Side-chain replacements in an antibody Fv against an antitoxin domain protein

The target was an antitoxin Xre/MbcA/ParS toxin-binding domain-containing protein from Gammaproteobacteria.

Target sequence: MTGTFDVRYAKALEHAERVLGGRRVAERWMLTPRLGLEGRRPVDLLGNQEDFELLETFLQRIEYGVYH

Starting Fv, numbered sequentially along each chain: VH: EVQLVQSGAEVKKPGASVKVSCKASGYTFTSYYMHWVRQAPGQGLEWIGYIRPSRGYTTYRRKFQGRVTMTADTSTSTVYMELSSLRSEDTAVYYCARLLYDSLSDPVEEYWGQGTLVTVSS VL: DVQVTQSPSSLSASVGDRVTITCRSSQSIESPDIFSELSWYLHKPGKAPQLLIYEVSNRASGVPDRFSGSGSGTDFTLTISSLQPEDFATYYCQQQYGRQYTFGQGTKVEIK

Backbone model:
Amino acid sequence: MTGTFDVRYAKALEHAERVLGGRRVAERWMLTPRLGLEGRRPVDLLGNQEDFELLETFLQRIEYGVYH
Amino acid sequence: EVQLVQSGAEVKKPGASVKVSCKASGYTFTSYYMHWVRQAPGQGLEWIGYIRPSRGYTTYRRKFQGRVTMTADTSTSTVYMELSSLRSEDTAVYYCARLLYDSLSDPVEEYWGQGTLVTVSS
Amino acid sequence: DVQVTQSPSSLSASVGDRVTITCRSSQSIESPDIFSELSWYLHKPGKAPQLLIYEVSNRASGVPDRFSGSGSGTDFTLTISSLQPEDFATYYCQQQYGRQYTFGQGTKVEIK
Repeated sequence: MTGTFDVRYAKALEHAERVLGGRRVAERWMLTPRLGLEGRRPVDLLGNQEDFELLETFLQRIEYGVYH
Repeated sequence: EVQLVQSGAEVKKPGASVKVSCKASGYTFTSYYMHWVRQAPGQGLEWIGYIRPSRGYTTYRRKFQGRVTMTADTSTSTVYMELSSLRSEDTAVYYCARLLYDSLSDPVEEYWGQGTLVTVSS
Repeated sequence: DVQVTQSPSSLSASVGDRVTITCRSSQSIESPDIFSELSWYLHKPGKAPQLLIYEVSNRASGVPDRFSGSGSGTDFTLTISSLQPEDFATYYCQQQYGRQYTFGQGTKVEIK
């Protein structure tokens, strides 16, 4: 992993993997526009810290809302 | 070459427990989920649950919650599935499997163990 | 609580016939929060299950092109365009929805 984007991707992917039940589905999820991100792809939120925190918060909300 | 080798057949009485092992080789054990699936005689495939060895995360089908425990030993690359309070309906072939949904970057391949027959009879 | 139902439960067909098996899920493959996947498996007695189709319509490695998958939402189809003697098996659809993995009850294909 090199660069800040790669670090954020690794963290987001690990989090998504745990929430979504598998790595392959999490990787596809990262590339797919989400309504909860105003139509943005999760991978497109990795370019700065503010967007990355939005993505991480979104994953927390999904986990709570789906499995609680 | 990826291999999943399971422990041998078991015969148990109702009320006992069984622990089936699945030894993995040929890949990075901690990077992939391991699933357990069974098939009772004359029945379809039934998913039991999975474990992610790196953190020990488990998820079980609700029907098995409270009776199944999955563990991993990373030093031997082995997953265990223990099923307790056995009933005759638990007679089945039990498979461990590394299913497709582990990574987009990997080849599209699944690997299944050879199966372990567990027979529960009085 | 995902339910996956196949139709028919069994069928008999002749070598060369076109065979169609359907799969219906109580949970759409598309969800606003969770992503989901649908696969098809072949299973013969005494052997481990074999992946045929993944992500609705993609053939797994080594799977002959007579096998095809289609569908969206809650409704999915496996088609065998020209049934061969080695296709005598039980077929399962399988859905992953978040942390849940669910097999259909199976469709037994017998060659007449």

All structures and binding outcomes described here were computed, not measured.

The first variant changed VH tyrosine 101 to tryptophan in CDR-H3. The tyrosine had rested against target Arg24 and formed main-chain hydrogen bonds with Arg23 and Arg24. Predicted affinity was essentially unchanged, and the starting design remained the current lead. Tryptophan only grazed Arg24, suggesting that the original contacts contributed little.

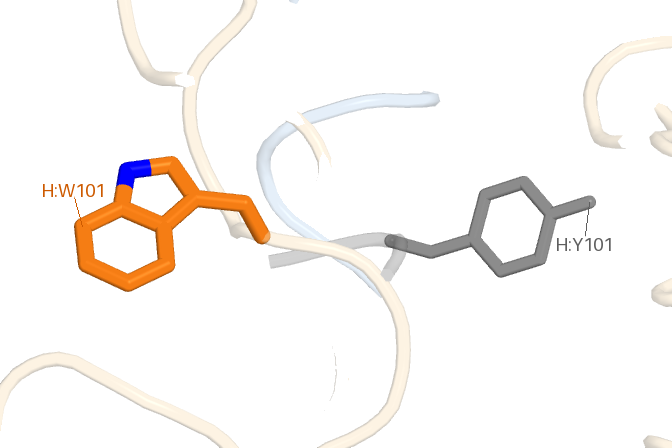
VH tyrosine 101 to tryptophan, with the old binder overlaid on the new pose, the old side chain gray, the new one orange and no target residue (blue in other close-ups) near enough to draw. In every panel, a dashed line is a polar contact in that particular model; the text follows the consensus of the predictions, so the two can differ.

The second variant combined VH leucine 104 to isoleucine in CDR-H3 with VL glutamine 96 to histidine in CDR-L3. Leu104 had lain against target Arg24, Glu27 and Arg28, while Gln96 had touched target Val25 and hydrogen-bonded to the Leu20 backbone. The pair ranked worse. The complex could not be modelled reliably, leaving the cause unclear.

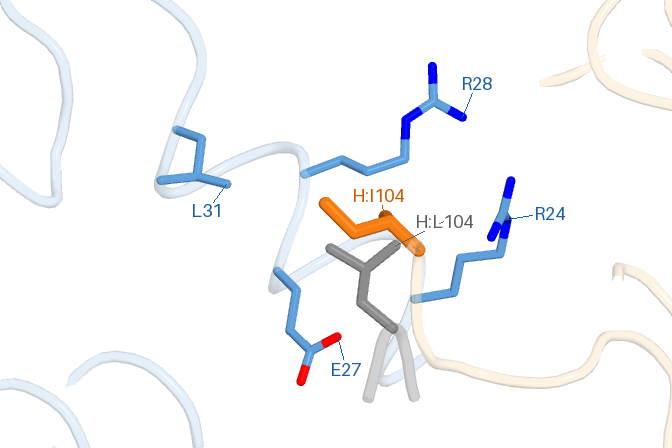
VH leucine 104 to isoleucine, with target Arg24, Glu27, Arg28 and Leu31.

VL glutamine 96 to histidine was then tested alone, removing the amide that had bonded to target Leu20. This replacement was expected to hurt by itself. No dependable structure emerged, but a rigid imidazole may be unable to reproduce the hydrogen bond of a flexible glutamine.

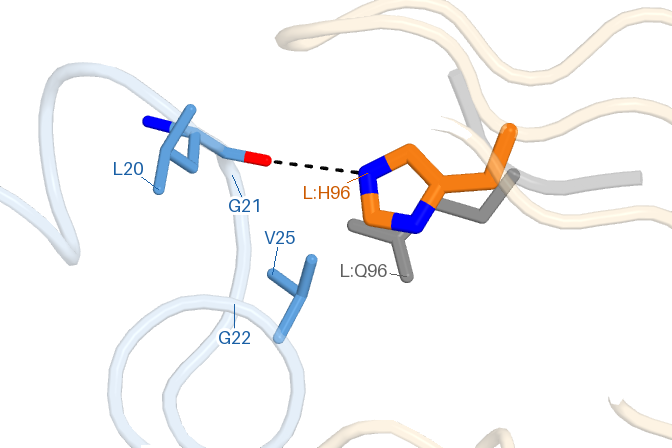
VL glutamine 96 to histidine, with target Leu20, Gly21, Gly22 and Val25.

In CDR-L1, VL glutamate 37 to leucine removed a salt bridge to target Arg28. The variant ranked level with the current lead and was not kept. Leucine packed against target Val25, while VL Phe35 lost its contact there, so gains and losses may have cancelled.

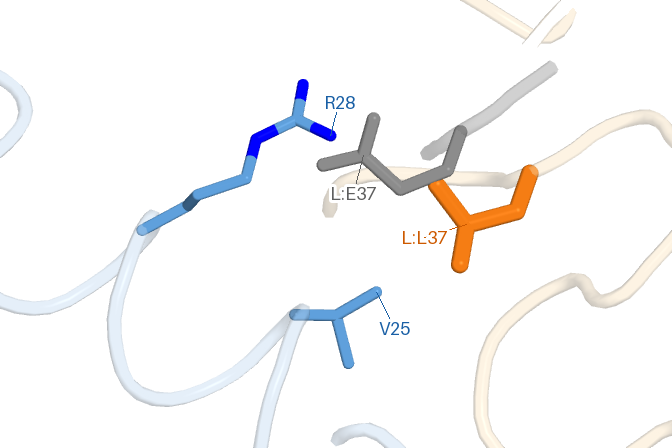
VL glutamate 37 to leucine, with target Val25 and Arg28.

The next variant paired VH tyrosine 101 to glutamate with VL isoleucine 34 to phenylalanine. The tyrosine had contacted target Arg23 and Arg24, and the isoleucine, in CDR-L1, had touched target Leu20 and Val66. Predicted affinity was far higher, and this became the current lead. VL Phe34 reached across target Val19, Leu20, Ile62, Val66 and Tyr67, whereas VH Glu101 made only marginal contact. The larger ring probably filled this hydrophobic patch better, although an acid near two target arginines could also have helped, and the effects were not separated.

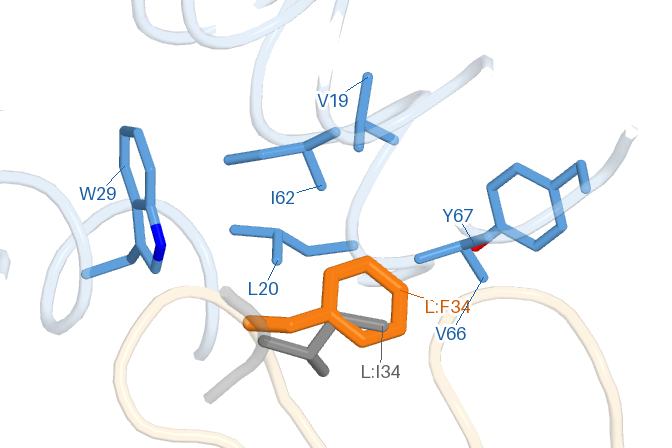
VL isoleucine 34 to phenylalanine, with target Val19, Leu20, Trp29, Ile62, Val66 and Tyr67.

VL proline 32 to aspartate in CDR-L1 was combined with VL glutamate 55 to tyrosine in CDR-L2. The proline backbone had hydrogen-bonded to target Arg34, while Glu55 had no consistent partner in the current lead. This variant ranked far worse. Asp32 lay against target Leu35 and Tyr55 against target Arg28, and VL Phe34 lost contact with target Tyr67. Removing proline may have loosened CDR-L1, but either replacement could have been responsible.

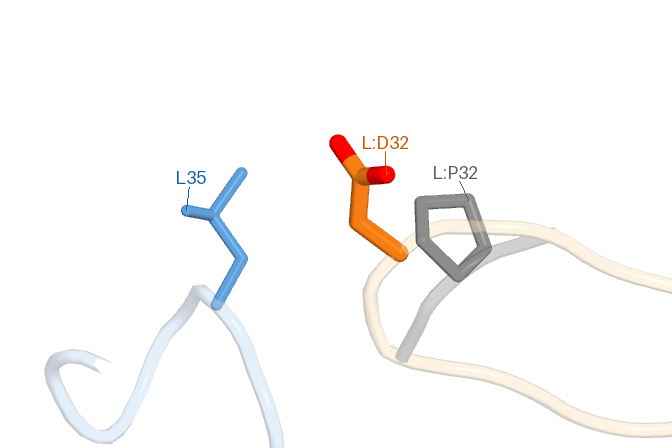
VL proline 32 to aspartate, with target Leu35.

In CDR-H2, VH arginine 52 to tyrosine accompanied VH arginine 55 to aspartate. The arginines had formed salt bridges with target Glu17 and Glu14, respectively, with Arg52 also near the like-charged target Arg23. Predicted affinity stayed about the same, and neither replacement was kept. Tyr52 made little contact, while Asp55 paired with target Arg18 but sat near Glu14. One mixture of attraction and repulsion had apparently replaced another.

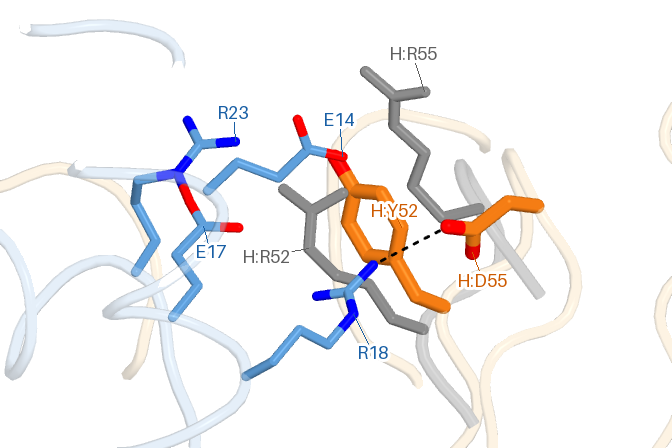
VH arginine 52 to tyrosine and arginine 55 to aspartate, with target Glu14, Glu17, Arg18 and Arg23.

VL aspartate 33 to glutamate lengthened a CDR-L1 side chain that had hydrogen-bonded to the backbone of target Leu35 and Gly36 and touched Arg34, Leu35 and Phe58. Predicted affinity was lower. Glutamate lay against target Phe58 and Ile62 without either bond to the loop. Since the charge was conserved, the shorter reach of aspartate probably mattered.

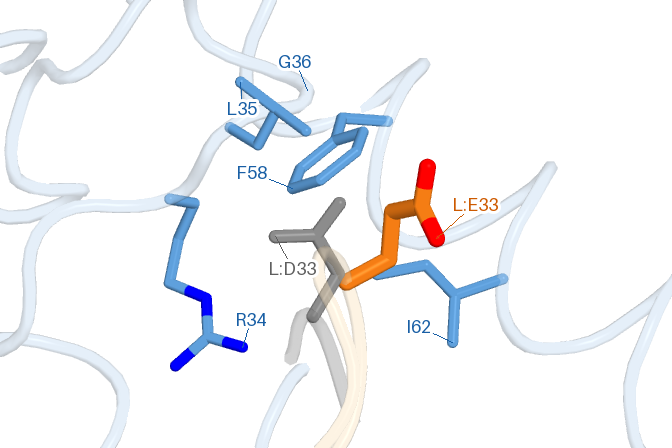
VL aspartate 33 to glutamate, with target Arg34, Leu35, Gly36, Phe58 and Ile62.

VL glycine 98 to valine added a side chain where CDR-L3 had only skimmed target Val19, Leu20, Gly21 and Tyr67. The variant ranked far worse than the current lead. Valine contacted target Leu20, Val66 and Tyr67, but VL Pro32 and Asp33 lost contacts with target Arg34. Branching so close to the backbone may have disturbed the seating of the VL loops.

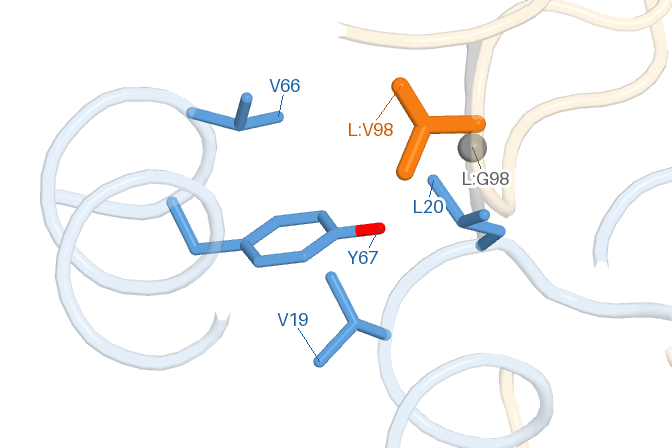
VL glycine 98 to valine, with target Val19, Leu20, Val66 and Tyr67.

VL phenylalanine 34 to valine shortened the residue covering target Val19, Leu20, Ile62, Val66 and Tyr67. This was expected to hurt greatly. No reliable binding geometry was obtained, but valine was plausibly too small to span the patch, consistent with a role for the ring in the earlier gain over isoleucine.

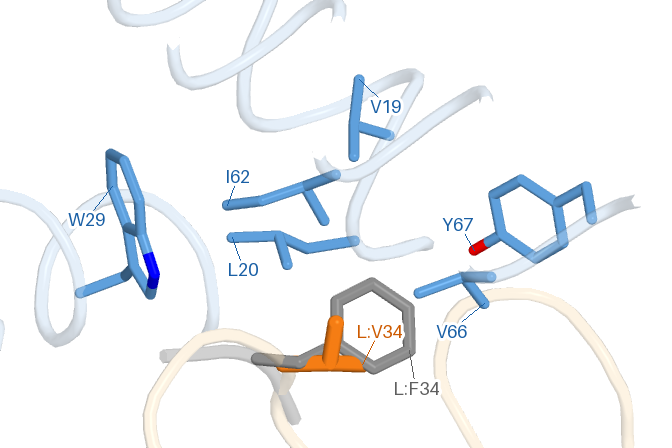
VL phenylalanine 34 to valine, with target Val19, Leu20, Trp29, Ile62, Val66 and Tyr67.

Another variant joined VH arginine 55 to aspartate with VL glycine 98 to leucine. The arginine had paired with target Glu14, and the glycine had bordered the hydrophobic patch. The ranking hardly moved, and the current lead was retained. Asp55 found no stable partner, while Leu98 touched target Leu20 and Val66. Leucine branches farther from the backbone than valine, which might explain its tolerance, although compensation by Asp55 was not excluded.

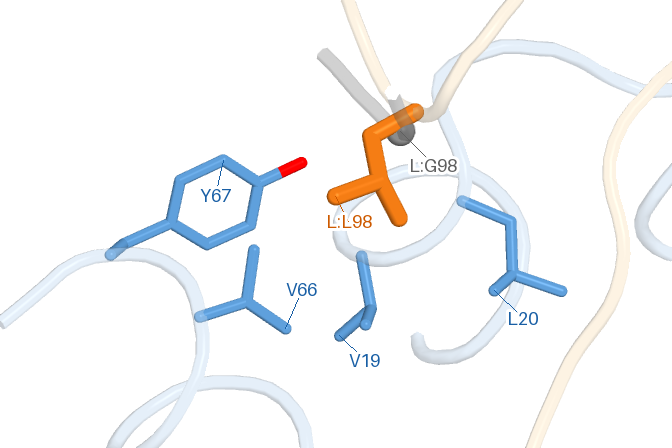
VL glycine 98 to leucine, with target Val19, Leu20, Val66 and Tyr67.

VL aspartate 33 to valine put a nonpolar group in place of the carboxylate bonded to target Leu35 and Gly36. It ranked worse. Like glutamate, valine kept a main-chain bond to target Trp29 and touched Phe58 and Ile62, but lacked the bonds to the loop. That shared loss was the likeliest explanation for both results.

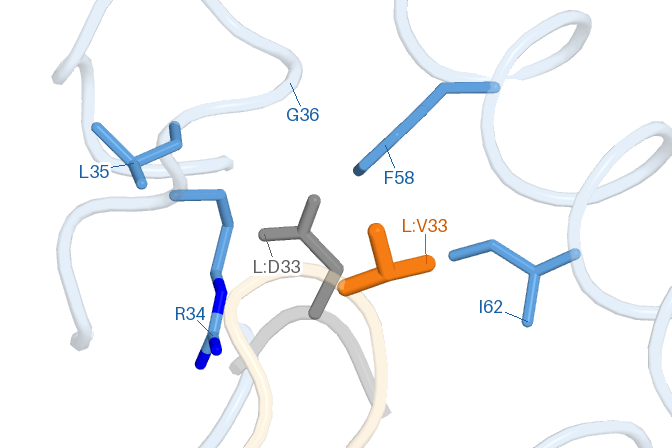
VL aspartate 33 to valine, with target Arg34, Leu35, Gly36, Phe58 and Ile62.

VL phenylalanine 35 to glutamate altered a CDR-L1 residue that had touched only target Val25 in the current lead. Predicted affinity was higher, and the replacement was carried forward. Glutamate kept that contact, reached target Trp29 and formed salt bridges with target Arg28 and Arg34. A carboxylate probably suited the space between these arginines better than an aromatic ring.

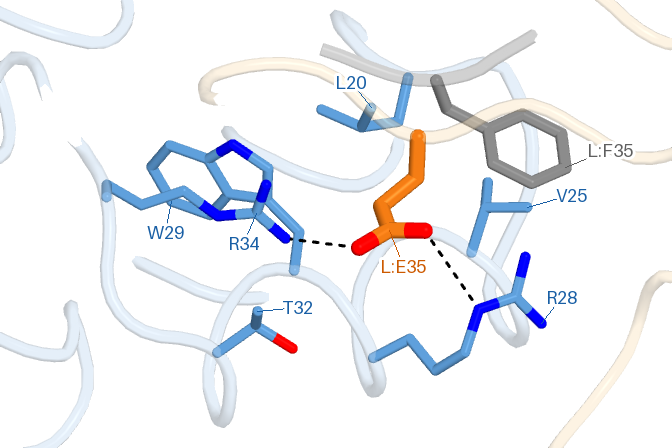
VL phenylalanine 35 to glutamate, with target residues including Val25, Arg28, Trp29 and Arg34.

VH aspartate 102 to serine in CDR-H3 was tested with VL serine 31 to aspartate in CDR-L1. Asp102 had shared a main-chain hydrogen bond with target Arg24, and Ser31 had lightly brushed target Arg34. The pair ranked better and became the current lead. Both positions kept the same contacts, while VH Arg52 gained a salt bridge to target Glu14. The local contacts did not explain the gain, and neither replacement could be credited alone.

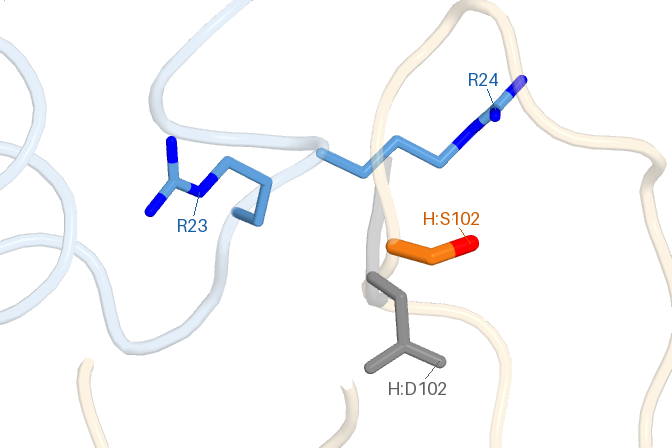
VH aspartate 102 to serine, with target Arg23 and Arg24.

VL glutamate 55 to arginine reversed the charge of a residue that by then formed salt bridges with target Arg24 and Arg28. The replacement was expected to make little difference and was not adopted. Arginine lay against Arg28 despite their like charges, suggesting that these bridges added little.

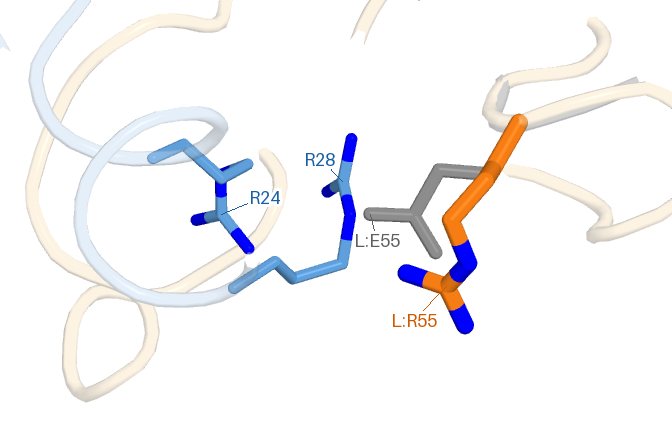
VL glutamate 55 to arginine, with target Arg24 and Arg28.

The best design ranked far better than the start and carried VH Glu101 and Ser102 with VL Asp31, Phe34 and Glu35.

Final sequence: VH: EVQLVQSGAEVKKPGASVKVSCKASGYTFTSYYMHWVRQAPGQGLEWIGYIRPSRGYTTYRRKFQGRVTMTADTSTSTVYMELSSLRSEDTAVYYCARLLESSLSDPVEEYWGQGTLVTVSS VL: DVQVTQSPSSLSASVGDRVTITCRSSQSIEDPDFESELSWYLHKPGKAPQLLIYEVSNRASGVPDRFSGSGSGTDFTLTISSLQPEDFATYYCQQQYGRQYTFGQGTKVEIK

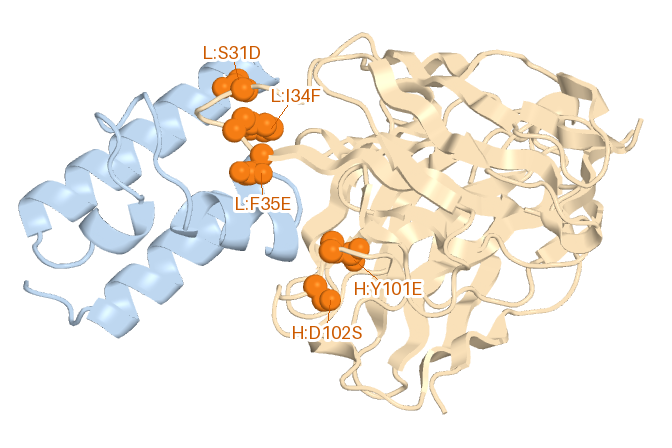
The final complex, with the target pale blue, the Fv pale orange and side chains that differ from the start as orange spheres.

Overall, the predictions favored an interface anchored by CDR-L1. They preferred an aromatic ring at VL 34 against target Leu20, Ile62 and Val66, glutamate at VL 35 between target Arg28 and Arg34, and aspartate at VL 33 for the backbone of target Leu35 and Gly36. In CDR-L3, VL Gln96, bonded to the target Leu20 backbone, was preferred over histidine. CDR-H3 added main-chain bonds to target Arg23 and Arg24, but VH Glu101, VH Ser102 and VL Asp31 were each supported only within a pair of replacements.

The predictions disfavored valine at VL 34 or VL 98, a longer or nonpolar residue at VL 33, and VL Asp32 combined with VL Tyr55. Salt bridges from VH 52, VH 55, VL 37 and VL 55 appeared dispensable in the variants tested, so the placement of a charge seemed to matter more than the number of charge pairs.